User: A phenylalanine on a helix stands out at this site on a protein-tyrosine-phosphatase from unclassified Bacillota. The binder is a nanobody.

Target: MMDIHSHIIYGIDDGAKTMEDAVAMINMAYDDGIRSMIATPHYHENFKYDTGQMETRFQIIVDKFKKDKPDMKFYLGNEAYLDEYTLEALLNGKCKTLGGSRYVLVELSYNAPLKMIKNILFDIMIKGYVPIIAHCERLIKTKDDFRRVVELKEMGCFMQINASILLNGTKKRWLRRWLINRLKDHTISFISSDAHDINYRRPLLMDTYTKVYKKVGKDIANNVFIYNPQKIVTGGTII

Starting nanobody: DVQLVESGGGLVQPGGSLRLSCAASESDIRKLNIAWYRQGPGEQRELVAVIFPKDYTMYADSVKGRFTISRDNAKNMVYLLMSNLRPEDTAVYYCNRLYGEPWGQGTQVTVSS

Computed backbone of the complex, before any changes:
């Protein structure tokens, strides 16, 4: 399995605090059957860190696991908070794409007008980037919000949901059912951990993979946990 | 894969108009995101306009108000109507699915007096 959304770089955002925390998270991910991870620290005004510091700490993690778990692959990106400055940050290299690809993991404000969000996303798309909407389930508080995800998919964005939302991450049965149907129709292309720690927001995918496999079949489960994530870095067509 | 063929390019004076055509030969374009791109001399290919399912459209700022993308489902065609053309619109124009590959040969548009 490949996890495209994780906060494993220590001491730069609300994820891992220390190298020890980062190592514990990655060991937990590995034991859960994860063999590739994209580190996606927040790119947002609330998290002020130097891009060089982030890159250095990422390389320290890679070098450690090259020796300890050589079959574990790591890639660097960001989870970009989408605003009017995001495109400039992508173009000047302060905000990173996923693994140096054209794919950008973006976080949306629930309260931002959908028309404004779409205009910003289109400006990014004009420059050749491909938006992946992080944890798109957070755009849905009521059934009326379903159209927000549908409209973003229709404009050419890809959707990522957090693995926990299909297990115990919501009490709303109508939301879980709707998300399962969006897996069946390929609206959702990625399921990822959005891991921050080893206690509450853990880097675990296997239980959700097993549930998706049983509910919607092997082909969809393998696409959203394995093949679509791999295509981000290999350049294939996302389904 | 969808096969798309561009046509309708030519030489045009500044301020003139031209309509480009994008013919699909093997697939129904009604459910696809179809885009026009252009590549000027020594430049990278850039997205110009997109038509989405249900005929929602978006444009690059450089062409807003001058270019119109449209779809004729009966003819399985997408058009780019270019008005008030400028020398900087000189490029090879391509149509493709949004994020699609491979690219066709394109159609040359030259805006010169």
């Amino acid at each position: 399995m490949m996890d495209i959304h994780s906060h494993i770089i220590y001491g730069i955002d609300d994820g891992a605090k220390t190298m020890e925390d980062a190592v514990a998270m990655i060991n937990m991910a590995y034991d859960d059957g994860i063999r590739s991870m994209i580190a996606t620290p927040h790119y947002h005004e609330n998290f002020k860190y130097d891009t060089g510091q982030m890159e250095t700490r990422f390389q320290i993690i890679v070098d450690k696991f090259k020796k300890d778990k050589p079959d574990m692959k790591f890639y660097l990106g960001n989870e970009a908070y989408l605003d009017e400055y995001t495109l400039e940050a992508l173009l000047n290299g302060k905000c990173k794409t996923l693994g140096g690809s054209r794919y950008v993991l973006v976080e949306l404000s629930y309260n931002a007008p959908l028309k404004m969000i779409k205009n910003i996303l289109f400006d990014i798309m004009i420059k050749g980037y491909v938006p992946i909407i992080a944890h798109c389930e957070r755009l849905i508080k009521t059934k009326d919000d379903f159209r927000r995800v549908v409209e973003l998919k229709e404009m050419g964005c890809f959707m990522q949901i957090n693995a926990s939302i299909l297990l115990n991450g919501t009490k709303k049965r109508w939301l879980r059912r709707w998300l399962i149907n969006r897996l069946k129709d390929h609206t959702i292309s990625f399921i990822s951990s959005d891991a921050h720690d080893i206690n509450y927001r853990r880097p675990l995918l296997m239980d959700t993979y097993t549930k998706v496999y049983k509910k919607v079949g092997k082909d969809i489960a393998n696409n959203v946990f394995i093949y679509n994530p791999q295509k981000i870095v290999t350049g294939g067509t996302i389904i | 894969d969808v096969q798309l063929v561009e046509s309708g390019g030519g030489l045009v004076q500044p301020g003139g108009s031209l309509r480009l055509s994008c013919a699909a030969s093997e697939s129904d374009i009604r459910k696809l995101n179809i885009a026009w791109y252009r590549q000027g001399p020594g430049e990278q290919r850039e997205l110009v306009a997109v038509i989405f399912p249900k005929d929602y459209t978006m444009y690059a700022d450089s062409v807003k108000g001058r270019f119109t993308i449209s779809r004729d489902n009966a003819k399985n065609m997408v058009y780019l109507l270019m008005s008030n053309l400028r020398p900087e619109d000189t490029a090879v124009y391509y149509c493709n699915r949004l994020y699609g590959e491979p690219w066709g040969q394109g159609t040359q548009v030259t805006v010169s007096s």

How should I read the results?

Model: Every structure and every effect on binding here comes from computation, not experiment. Residues are numbered sequentially along each chain, with no antibody scheme.

User: The starting design has no reliable pose, so the contacts of its CDR3 residue Tyr99 are unknown. Would Y99T make the binder better?

Model: Probably not; it is predicted to be worse. The small, polar threonine leaves the pose unresolved, so contacts cannot explain the drop.

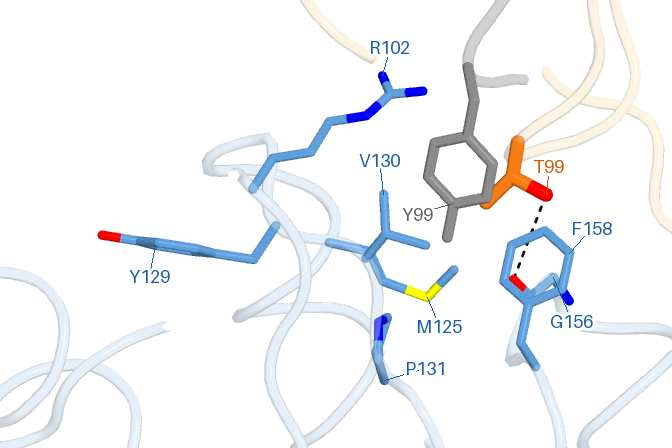
Y99T, with the old side chain gray, the new one orange, and target residues including Arg102, Met125 and Val130 blue. Dashes in these pictures mark polar contacts in a single prediction; a bond that most other predictions lack is treated as absent in the text.

User: Binder Met58, in CDR2, also has no known partners. How does M58R affect the bound state?

Model: It is predicted to be destabilised. The added positive charge brings no dependable pose, and the starting design remains the parent.

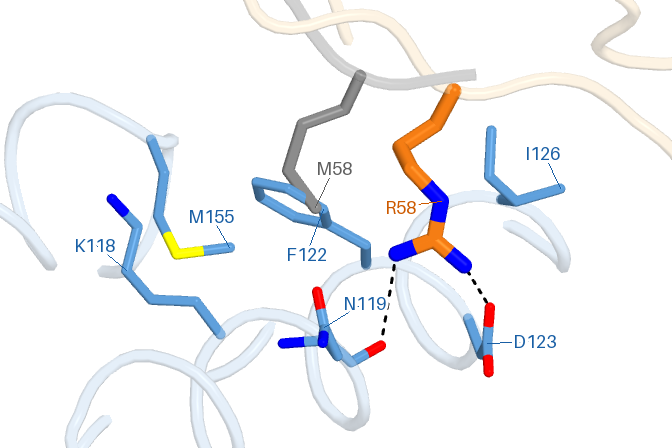
M58R near target Lys118, Phe122 and Asp123.

User: Does binding survive F52W, which enlarges a CDR2 ring whose contacts are equally uncertain?

Model: It is predicted to weaken, again without a trustworthy structure to show why.

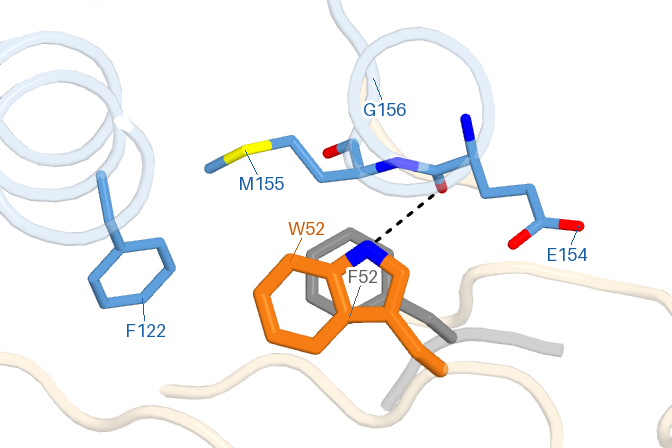
F52W near target Phe122, Glu154 and Met155.

User: Back at the parent's unplaced Tyr99, what is the expected affinity change for Y99V?

Model: A decrease. Valine, a nonpolar counterpart of threonine, also leaves the docking unsettled.

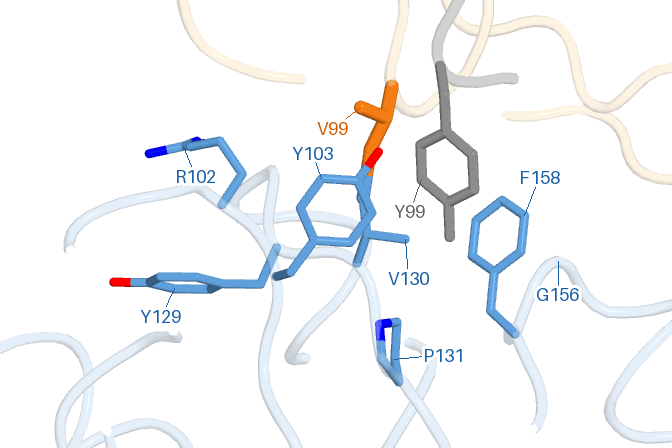
Y99V near target Arg102, Val130 and Gly156.

User: Binder Tyr59, in CDR2, has no assignable contacts either. Would Y59D help?

Model: Probably not; it looks worse in the prediction. An acid replaces an aromatic ring, but the complex is too uncertain to interpret.

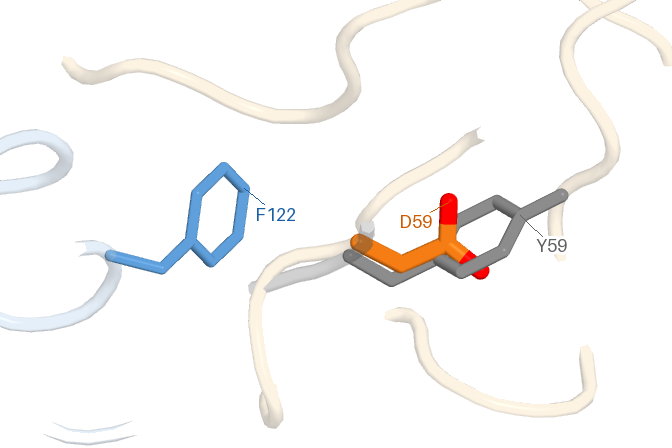
Y59D near target Phe122.

User: What happens to the bound state with Y99R, which puts a long, positive side chain in place of that unplaced CDR3 tyrosine?

Model: It is computed to be less stable. No convincing pose emerges, so I cannot blame a particular contact.

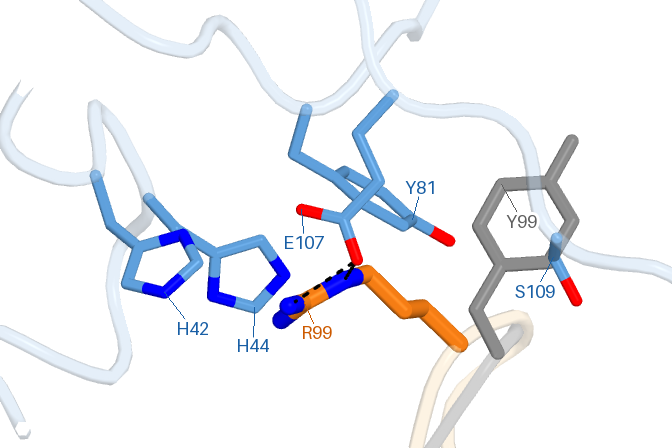
Y99R, with the old binder laid onto the new pose, near target His42, His44 and Tyr81.

User: Does binding survive Y99H, which gives the same position a smaller ring?

Model: Yes, and it is predicted to improve greatly, with a well-defined pose. His99 rests against target Met125 and Val130 and hydrogen bonds to the backbone of target Gly156, while its own backbone bonds to target Arg102. A compact ring with a suitably placed nitrogen probably combines packing and hydrogen bonding in a way that tyrosine, threonine, valine and arginine cannot. This design becomes the parent.

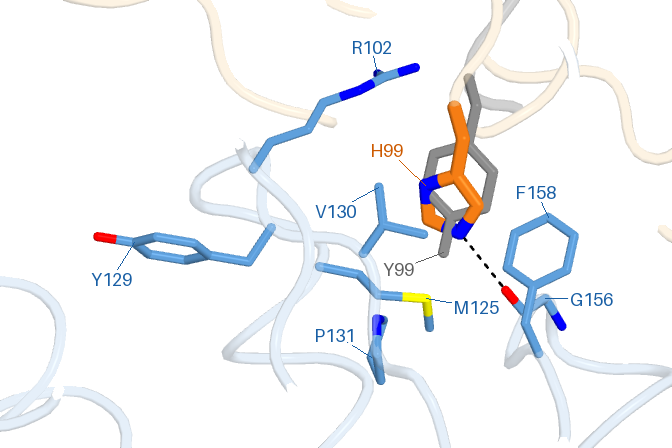
Y99H near target Arg102, Met125, Val130 and Gly156.

User: In this parent, Phe52 lies against target Glu154 and Met155. What affinity change is expected for F52Y?

Model: A large predicted increase. Tyr52 keeps that packing and adds a hydrogen bond to the backbone of Met155, and framework Leu47 gains contact with target Met125. The hydroxyl likely anchors a ring that already fits. The parent now carries Y99H+F52Y.

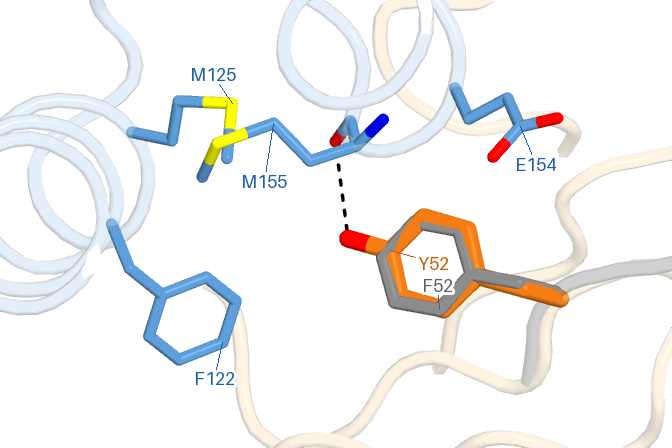
F52Y near target Phe122, Glu154 and Met155.

User: Binder His99 engages target Arg102, Met125, Val130 and Gly156. Would H99M make the binder better?

Model: Probably not; the prediction is far worse, and the pose becomes unreliable. Methionine is flexible and its side chain cannot donate a hydrogen bond, which suggests that hydrophobic packing alone is insufficient here.

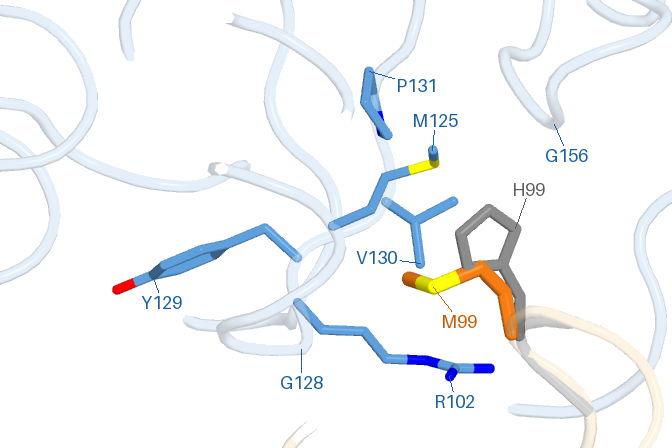
H99M, laid onto the earlier design's pose, near target Arg102, Met125, Val130 and Gly156.

User: Binder Tyr52 contacts target Glu154 and Met155, bonding to the latter's backbone. How would you characterise the impact of Y52W?

Model: The modelled bound state is strongly destabilised, and no clear pose remains. Tryptophan lacks the hydroxyl and may be too bulky, which would also fit its earlier loss to phenylalanine.

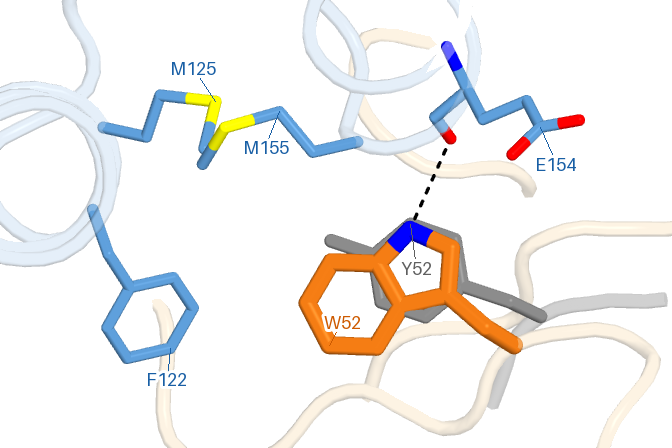
Y52W near target Phe122, Glu154 and Met155.

User: Does binding survive Y52T, which offers those same target partners a hydroxyl on a short side chain?

Model: No, it is predicted to weaken sharply. Thr52 only grazes target Glu154. Binder Met58 gains contact with target Met155, but binder Glu46 loses its salt bridge to target Lys127, and binder Glu101 its packing against target Arg102. Threonine is probably too short to reproduce either the ring's packing or its hydrogen bond.

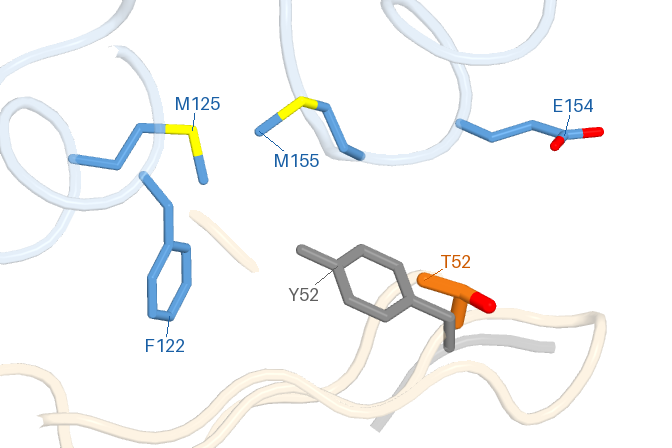
Y52T near target Phe122, Glu154 and Met155.

User: The parent's Glu101, in CDR3, lies against target Arg102 and forms a salt bridge with it. What is the expected affinity change for E101I?

Model: None to speak of. Isoleucine keeps the packing without the charge pair, so that salt bridge seems to add little, or nonpolar contact makes up for it. The parent keeps Glu101.

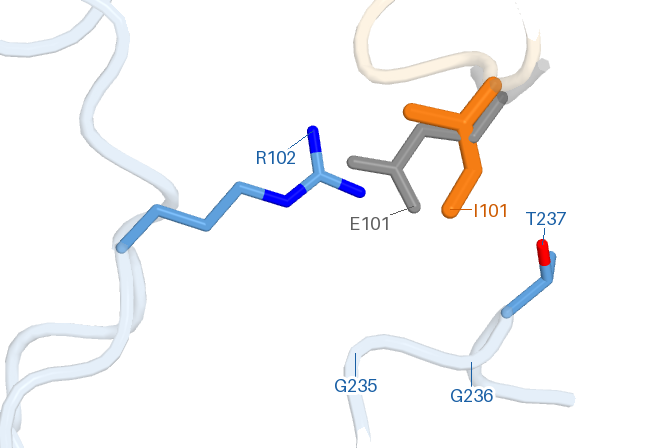
E101I near target Arg102 and Thr237.

User: Leu98, in CDR3, only brushes target Met125, Met155 and Gly156. Would L98G improve the binder?

Model: Probably not; it looks far worse in the prediction, with no dependable pose. Such light contacts do not explain so large a loss. Glycine may loosen the loop or remove support for neighbouring His99.

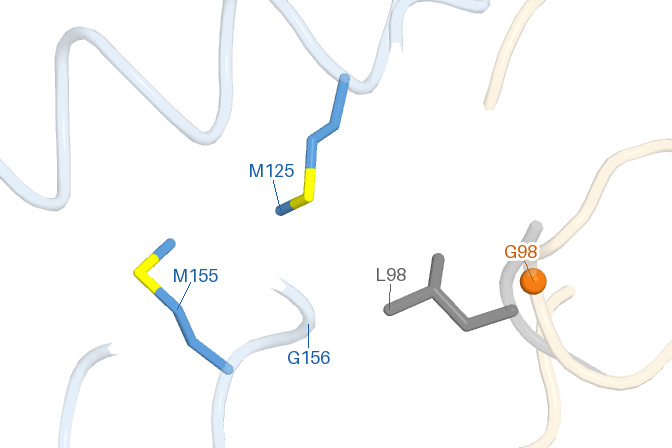
L98G, laid onto the earlier design's pose, near target Met125, Met155 and Gly156.

User: Tyr56, in CDR2, makes no lasting contact with the target. How does Y56S affect the bound state?

Model: It is predicted to be stabilised, and the mutation is kept. Ser56 has no consistent target partner either, so contacts do not explain the gain. An indirect effect on the loop's shape is possible.

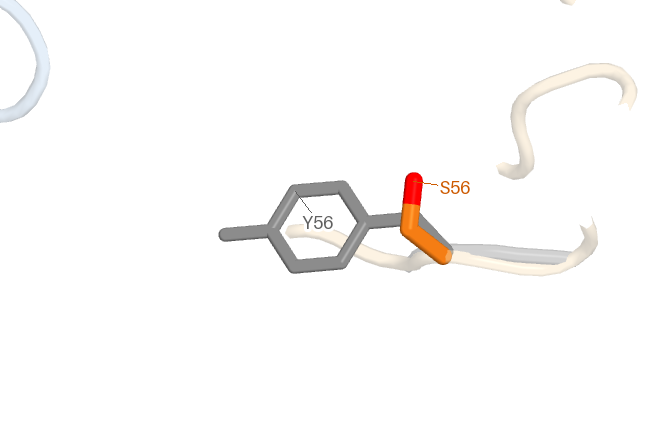
Y56S, with no target residue close enough to be drawn.

User: Which design is best overall?

Model: Y99H+F52Y+Y56S, which is predicted to bind far better than the start and has a confidently modelled interface.

Final nanobody: DVQLVESGGGLVQPGGSLRLSCAASESDIRKLNIAWYRQGPGEQRELVAVIYPKDSTMYADSVKGRFTISRDNAKNMVYLLMSNLRPEDTAVYYCNRLHGEPWGQGTQVTVSS

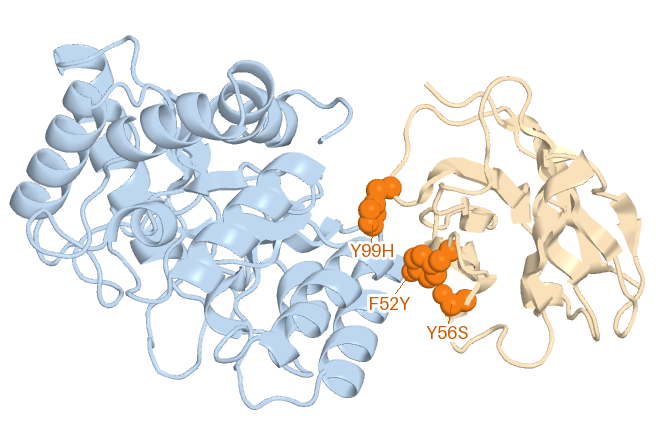
The final complex, with the target pale blue, the binder pale orange, and the side chains of Y99H+F52Y+Y56S as orange spheres.

User: What does this target want from a binder?

Model: The predictions favor rings that pack against the target while hydrogen bonding to its backbone: histidine at binder position 99, reaching target Gly156, and tyrosine at 52, reaching target Met155. Binder Asn33, in CDR1, also bonds to that stretch of backbone, at Glu154.

Nonpolar binder residues Leu47, Val50, Met58 and Ala60 together cover target Phe122, Met125, Ile126 and Met155. Leu47 adds a backbone hydrogen bond with Ile126, and binder Glu46 pairs with target Lys127. Binder Asp61 sits near the like-charged target Asp123, a possible liability that remains untested.

The predictions also favor keeping leucine at 98 and using serine over tyrosine at 56, while 101 tolerates glutamate or isoleucine. They argue against glycine at 98, an oversized or short side chain at 52, and tyrosine, threonine, valine, arginine or methionine at 99.